# Tuning a minibinder against a DUF1311 protein

An isoleucine sits on a loop of our target, a DUF1311 domain-containing protein from Enterobacterales, offering an oily foothold beside a largely helical surface. The starting design, an 89-residue minibinder, reaches this site with its fourth strand and second helix. Every structure and every change in binding here comes from computer prediction, with nothing measured at the bench.

Target sequence: MNHTKIVPSLFVFIPFVLHASNPCSDIKLSAQVFLCSKVTFEHSDSELNNTYKNLLSTVRKEYSTQPDLAVEYIEKIKSSQRAWLNFRDANCAVYSFQIDEKSQAYDTAMYSCKNDMTRERIEGLKDILAQ

Starting binder: MKIIKIKGIDLDEEEKEKIEKLLKKIAKSFKEIDEIEIDFKYSEKKDKGYLSAQLILKSGKNPVVFELTGENIKELIFIIKPLFKFLKQ

In silico complex, binder last:
């Protein structure tokens, strides 16, 4: 009679431990405010990148019969985006200046500031798209 | 008018005014809140935060409680501000 190996024990438990809960639900502690701020900014930053790529794609399509204008318009959009990214970093450093930069509160303030600015910029890029 | 209670440690007048202004803004944003209490204490364990605040939002029978930590009042203010943005959604 062959010994039956019990294989399925590996799947019972580890996935629950690794599955991240929504960090913005049921906030009670400072560390949860930090994590929610971080995730919220990561989402808005991803949306910004997608909106920016969509804007460039739309300009290429709409100016397909005017390639010199398309190049010029895209270069202005790229220059504007680089300048804005630098401004976001500098502005949020001013916003958070009075907080010890080694603290979790500093990172929370930075993520919150960046998220607010990023949401505003997304709307600005969408306004360009709608022209 | 909503009730604001600031307890636990002696704050200077500038700190107290900042906390009151922040808590009044929060109370205004949430129609169902009757009272906001914040109770400050120094941490005894000397972890990374040495100042803690228990923030309590009272709206009838089930209060909502937050346990916040930081090195000083300024850090706690910068934690409370985004906290209330998340609660407004």
């Amino acid at each position: 009679m062959n010994h039956t190996k019990i294989v399925p024990s590996l799947f019972v438990f580890i996935p629950f431990v690794l599955h991240a809960s929504n960090p913005c639900s049921d906030i009670k502690l400072s560390a949860q405010v930090f994590l929610c701020s971080k995730v919220t900014f990561e989402h808005s930053d991803s949306e910004l990148n997608n909106t920016y790529k969509n804007l460039l794609s739309t300009v290429r399509k709409e100016y397909s019969t005017q390639p010199d204008l398309a190049v010029e318009y895209i270069e202005k959009i790229k220059s504007s985006q680089r300048a804005w990214l630098n401004f976001r970093d500098a502005n949020c450093a001013v916003y958070s200046f009075q907080i010890d930069e080694k603290s979790q509160a500093y990172d929370t303030a930075m993520y919150s500031c960046k998220n607010d600015m990023t949401r505003e910029r997304i709307e600005g890029l969408k306004d360009i798209l709608a022209q | 008018m909503k009730i604001i209670k600031i307890k636990g440690i002696d704050l200077d007048e500038e700190e107290k005014e900042k906390i009151e202004k922040l808590l009044k803004k929060i109370a205004k944003s949430f129609k169902e809140i009757d009272e906001i209490e914040i109770d400050f204490k120094y941490s005894e364990k000397k972890d990374k935060g040495y100042l803690s605040a228990q923030l309590i939002l009272k709206s009838g029978k089930n209060p909502v409680v937050f346990e916040l930590t930081g090195e000083n009042i300024k850090e706690l203010i910068f934690i409370i501000k985004p906290l209330f943005k998340f609660l407004k959604q």

All mutations are in the binder, and each variant is compared with the baseline, the best design so far.

## E67P and F86L

Problem: What do E67P in strand 4 and F86L in helix 2 do together?

Solution: The pair is predicted to be strongly deleterious, leaving no reliable pose. E67 makes a backbone hydrogen bond with target K28, while F86 lies against target I27, C36, S37 and T40. Proline lacks an amide hydrogen and fits strands poorly, so it is the likelier culprit, though neither mutation is isolated.

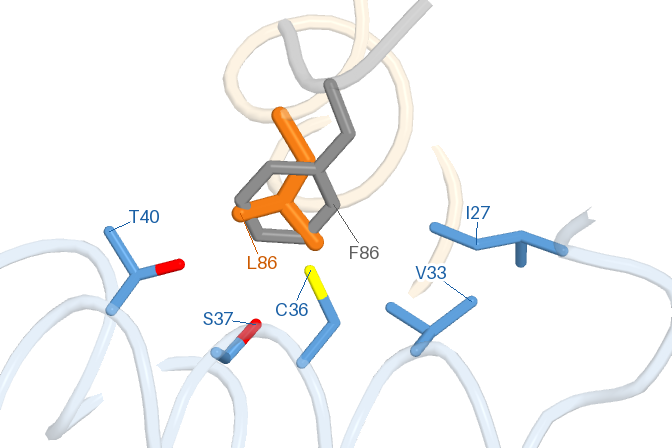
F86L beside target I27, V33, C36, S37 and T40, with the old side chain gray, the new one orange and target residues blue. Each close-up shows one of several predicted models, with close polar atoms joined by dashes; some don't hold up in repeat predictions, and the text doesn't count them.

## F66T and P82N

Problem: How does the binder take F66T in strand 4 with P82N in helix 2?

Solution: This is a far poorer predicted binder, with no trustworthy placement. F66 covers target I27 and K28, and P82 meets target V33. Both replacements are more polar and may sacrifice hydrophobic contact.

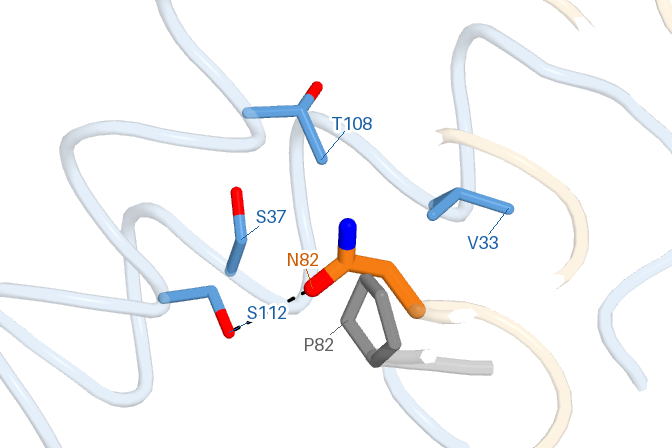
P82N with target V33, S37, T108 and S112.

## K74I

Problem: What happens when K74I removes a charge from helix 2?

Solution: The mutation is predicted to be beneficial and joins the baseline. K74 both hydrogen-bonds to target Q98 and rests against it, whereas isoleucine keeps only the packing. A compact nonpolar group may serve better here than a flexible lysine, whose bond competes with water.

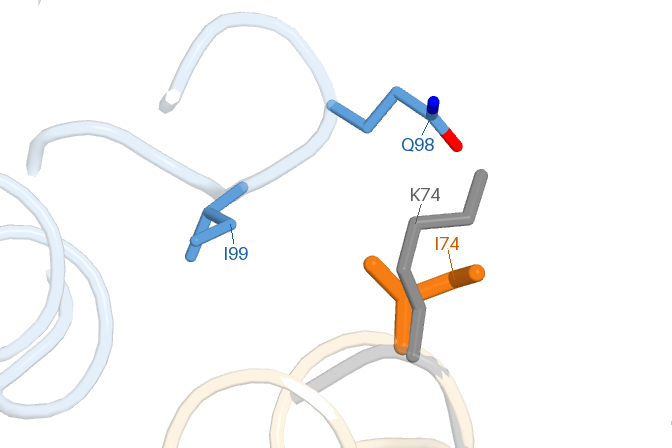
K74I with target Q98 and I99.

## E67W

Problem: What does the bulk of E67W do on strand 4?

Solution: It is predicted to be neutral, so the baseline stays. Tryptophan keeps the backbone bond to target K28 and adds contact with target L29, for no clear gain. The main chain seems to do the work here.

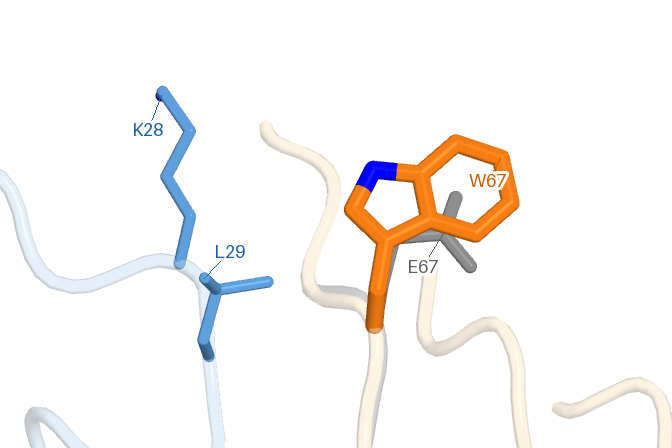
E67W with target K28 and L29.

## E67S, E71Q and K81I

Problem: How do E67S, E71Q and K81I fare as a set?

Solution: They make a better predicted binder, and all three carry forward. S67 retains the backbone bond to target K28, and binder L68 now packs against target L29. In the loop after strand 4, E71 sits near the like-charged target D100, while Q71 only grazes D100 and S103. On helix 2, I81 skims target Y95 just as lysine does. Relief of repulsion is a plausible cause, but no mutation can claim the credit alone.

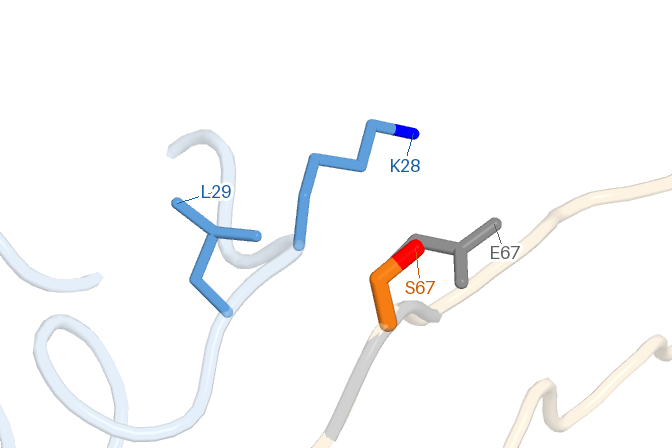
E67S with target K28 and L29.

## S67E, E75P and I79M

Problem: What follows from S67E combined with E75P and I79M in helix 2?

Solution: The combination is predicted to be very harmful, and no dependable complex emerges. S67E restores a residue already compatible with the backbone bond to target K28. Suspicion falls on the helix, where E75 contacts target I99 and A105, and I79 meets target S30, V33 and A105. Proline could distort the helix, and methionine could fit poorly.

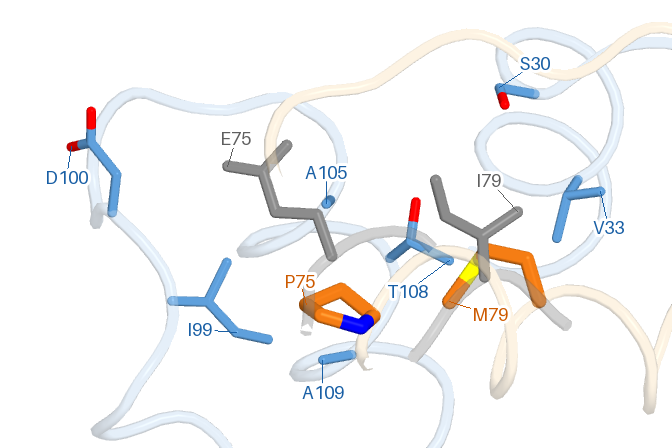
I79M and E75P, overlaid on the earlier design's pose, with target S30, V33, I99, D100, A105, T108 and A109.

## E75K and F78D

Problem: What is the effect of rearranging helix 2 charges with E75K and F78D?

Solution: Predicted binding falls sharply, with no credible pose. F78 normally nestles against target Y95, I99 and A109, a nonpolar patch where burying aspartate should be costly. The charge reversal at E75, beside target I99 and A105, may also contribute.

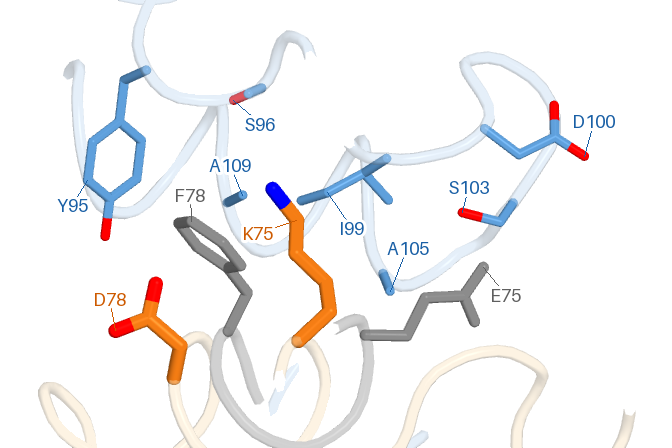
E75K and F78D, overlaid on the earlier design's pose, with target Y95, I99, D100, S103, A105 and A109.

## I79L

Problem: Does I79L, a swap between isomers, make a difference?

Solution: It is predicted to be deleterious and is dropped. Isoleucine touches target S30, V33 and A105, while leucine keeps A105 and trades the others for T108. Binder L68 also loses its packing on target L29. Since the two side chains are equal in size, shape appears to matter: isoleucine branches closer to the backbone.

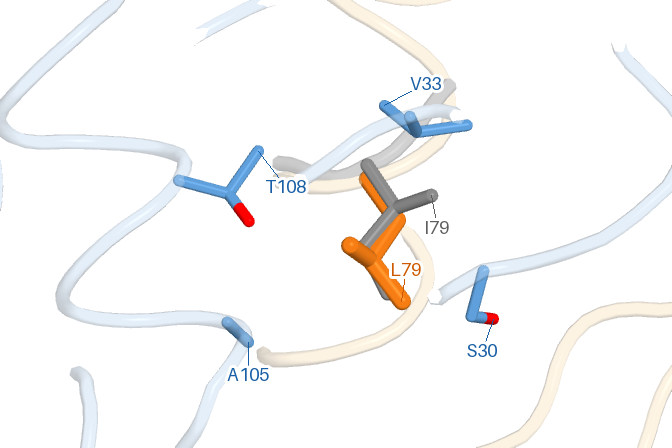
I79L with target S30, V33, A105 and T108.

## I81F and L83K

Problem: How does helix 2 respond to I81F with L83K?

Solution: The variant is a much poorer predicted binder and has no convincing pose. I81 only brushes target Y95, but L83 sits against target I27 and V33. Putting a charge among those oily residues is the more likely problem, although the added ring could also interfere.

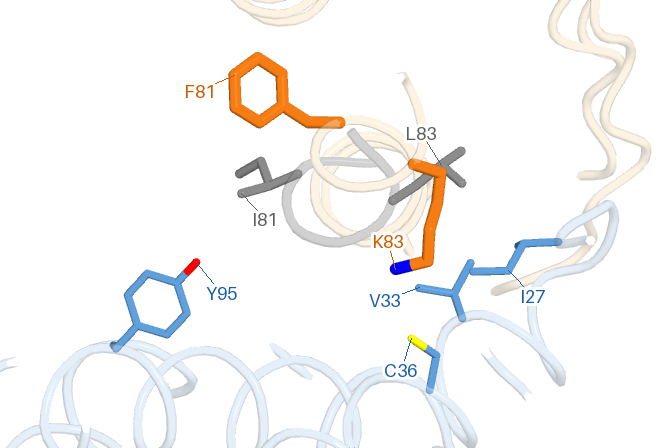
L83K and I81F, overlaid on the earlier design's pose, with target I27, V33, C36 and Y95.

## F66A and E75N

Problem: What comes of shortening two side chains with F66A and E75N?

Solution: Together they are predicted to be severely harmful, and the binder's position becomes uncertain. Alanine cannot replace the ring lying over target I27 and K28. Asparagine has less reach than glutamate toward target I99 and A105, and favors helices less. Either loss could be responsible.

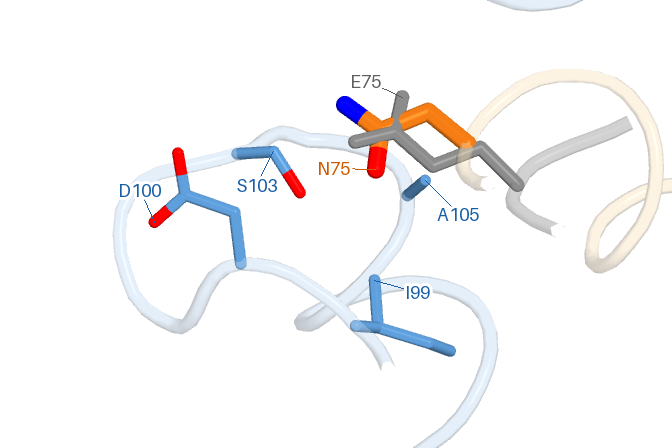
E75N with target I99, D100, S103 and A105.

## Y50M

Problem: What does Y50M change in a binder loop?

Solution: The swap is predicted to be harmless, without displacing the baseline. Neither residue makes lasting contact with the target. Binder L68 loses its packing on target L29, which suggests that this contact is dispensable.

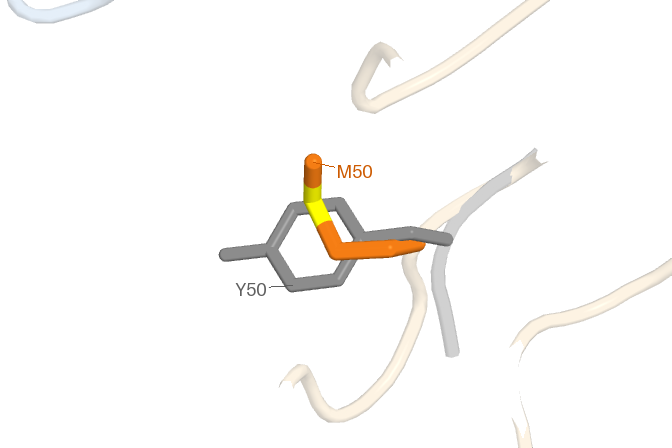
Y50M, with no target residue near enough to draw.

## F66Y, I79A and K85A

Problem: Where do F66Y, I79A and K85A leave the design?

Solution: They are predicted to be highly deleterious, yielding no reliable complex. Tyrosine adds a hydroxyl to the ring that contacts target I27 and K28. I79A removes most of a side chain touching target S30, V33 and A105, and K85A removes a salt bridge to target D116. Their shares of the damage cannot be separated.

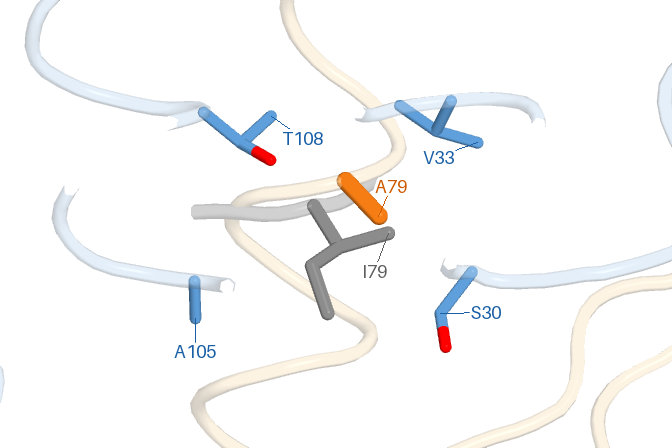
I79A with target S30, V33, A105 and T108.

## I74M, P82L and K85F

Problem: How do the helix 2 mutations I74M, P82L and K85F perform?

Solution: The result is a far poorer predicted binder, whose placement is unresolved. Leucine may crowd the space P82 occupies between target V33 and S112, and phenylalanine cannot form K85's salt bridge with target D116. Methionine also replaces the isoleucine resting on target Q98, so the cause remains open.

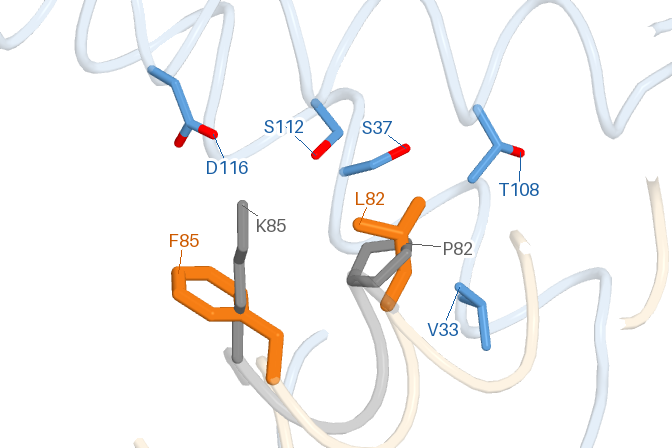
P82L and K85F with target V33, S37, T108, S112 and D116.

## P82A and F86L

Problem: What happens when P82A accompanies F86L?

Solution: This pair is predicted to be helpful and enters the baseline. P82 packs against target V33 and S112, while alanine only lightly touches these, S37 and T108. L86 keeps the phenylalanine's contacts with target I27, C36, S37 and T40 and adds V33. Binder K85 now also packs against target D116, and binder Q89 hydrogen-bonds to target T40.

Removing proline may let the helix settle more closely, though the two mutations share the credit. The result also strengthens the suspicion that E67P caused the earlier loss when paired with F86L.

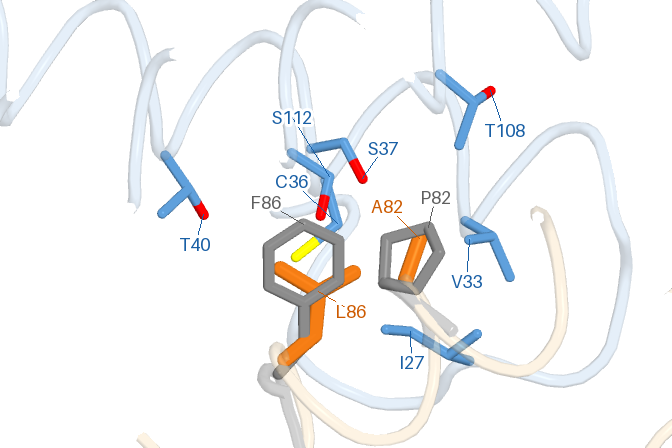
F86L and P82A, with the old binder overlaid on the new pose, beside target I27, V33, C36, S37, T40, T108 and S112.

## S67E and T69I

Problem: What do S67E and T69I do to strand 4?

Solution: Their effect is predicted to be neutral, and neither is kept. The backbone bonds from position 67 to target K28 and from 69 to target S30 both survive, and E67 adds contact with target L29. Bonds made by the main chain can tolerate quite different side chains.

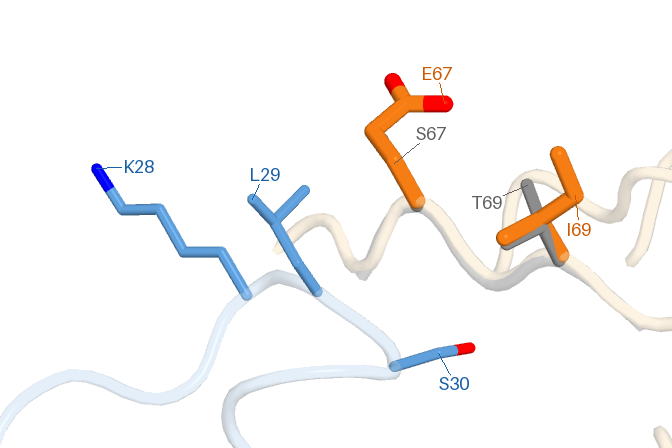
S67E and T69I with target K28, L29 and S30.

## Y50M, S67E and T69I

Problem: Does combining Y50M with S67E and T69I change the picture?

Solution: Predicted binding is about the same, so the baseline holds. Position 50 still has no stable target contact, and the backbone bonds to target K28 and S30 persist. Binder Q71 gains a hydrogen bond to target D100 without evident benefit.

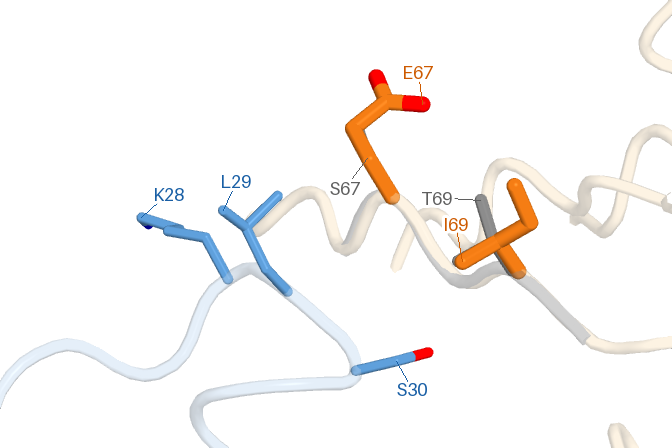
S67E and T69I in this variant, with target K28, L29 and S30.

## L68K

Problem: What does the charge introduced by L68K do in strand 4?

Solution: This single mutation is predicted to be strongly deleterious. Leucine only skirts target K28, L29, S30 and V33, whereas lysine presses on S30. Binder F66 gains contacts with target L29, S30 and V33, but binder T69 loses its backbone bond to S30. Binder E75 also loses its packing on target I99 and its hydrogen bond to S103. Lysine seems to shift the whole interface, so even a lightly contacting residue can matter.

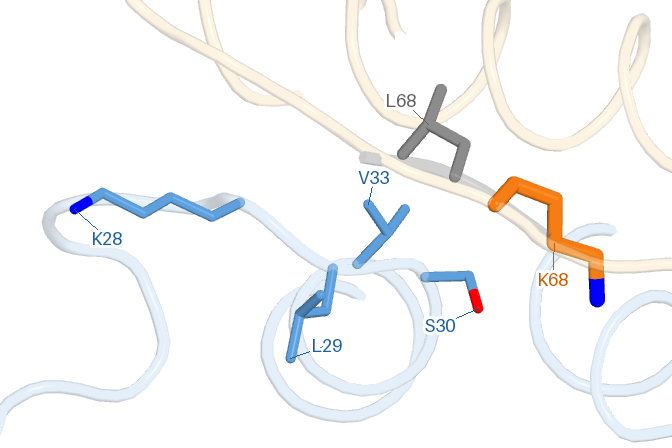
L68K with target K28, L29, S30 and V33.

## K41R, E44I and K58R

Problem: How do K41R in strand 2, E44I in a loop and K58R in strand 3 fare?

Solution: All together are predicted to be harmless, but bring no gain and are left out. None of these positions holds a steady target contact before or after, which probably explains the indifference.

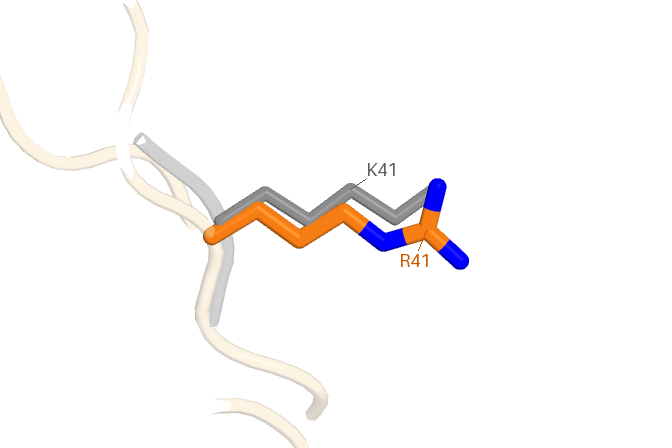
K41R, with no target residue within drawing range.

## F66R, E75K and F78M

Problem: What results from F66R with E75K and F78M?

Solution: This is a much poorer predicted binder, lacking a dependable pose. The mutations remove the ring on target I27 and K28 and the ring on target Y95, I99 and A109. They also replace the glutamate that lies against target I99 and A105 and hydrogen-bonds to S103. Any of these could account for the loss.

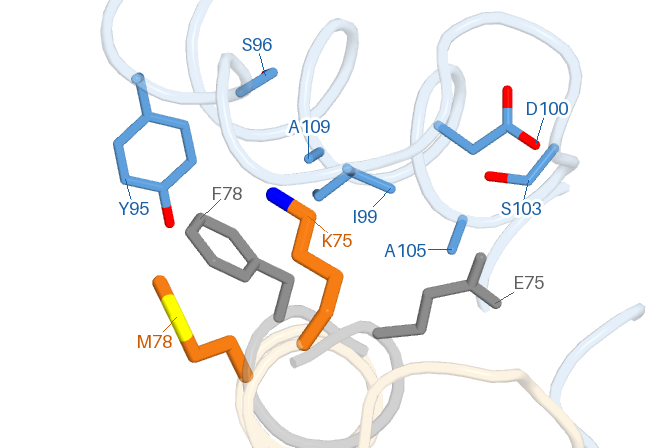
E75K and F78M, overlaid on the earlier design's pose, with target Y95, I99, D100, S103, A105 and A109.

## The final design

The best design carries E67S, E71Q, K74I, K81I, P82A and F86L. It is a far better predicted binder than the start, with a confidently modelled interface.

Final binder: MKIIKIKGIDLDEEEKEKIEKLLKKIAKSFKEIDEIEIDFKYSEKKDKGYLSAQLILKSGKNPVVFSLTGQNIIELIFIIIALFKLLKQ

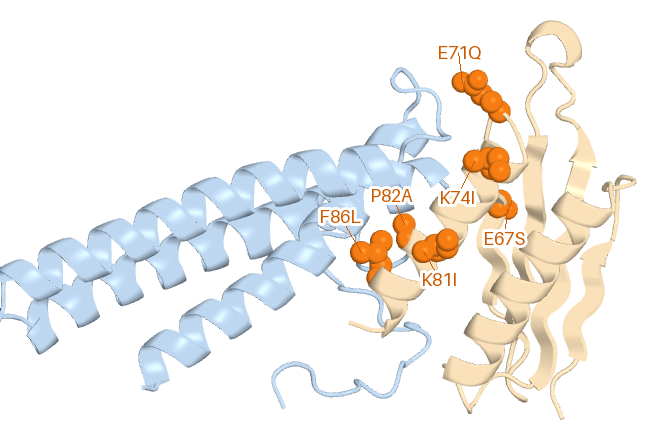
The whole final complex, with the target pale blue, the binder pale orange and side chains that differ from the start as orange spheres.

## What this target wants

The predictions favor a hydrophobic center, with binder F66, I79, L83 and L86 covering the region around target I27 and V33, and F78 against target Y95, I99 and A109. Isoleucine is preferred over leucine at 79, and over lysine at 74, beside target Q98. The evidence for F66, F78 and L83 is less direct, since they change only in combinations.

Along strand 4, the models favor backbone bonds from binder positions 67 and 69 to target K28 and S30, with considerable freedom in those side chains. The best design also has polar anchors: binder E75 to target S103, K85 to target D116, and Q89 to target T40. Alanine at 82 with leucine at 86 is favored as a pair, and neutral Q71 near target D100 belongs to another favored set.

The predictions argue against lysine at binder position 68. More tentatively, they discourage proline at 67 or 75, charges at 66, 78 or 83, a larger residue at 82, and giving up the salt bridge at 85. The mutations tried away from the interface make little predicted difference.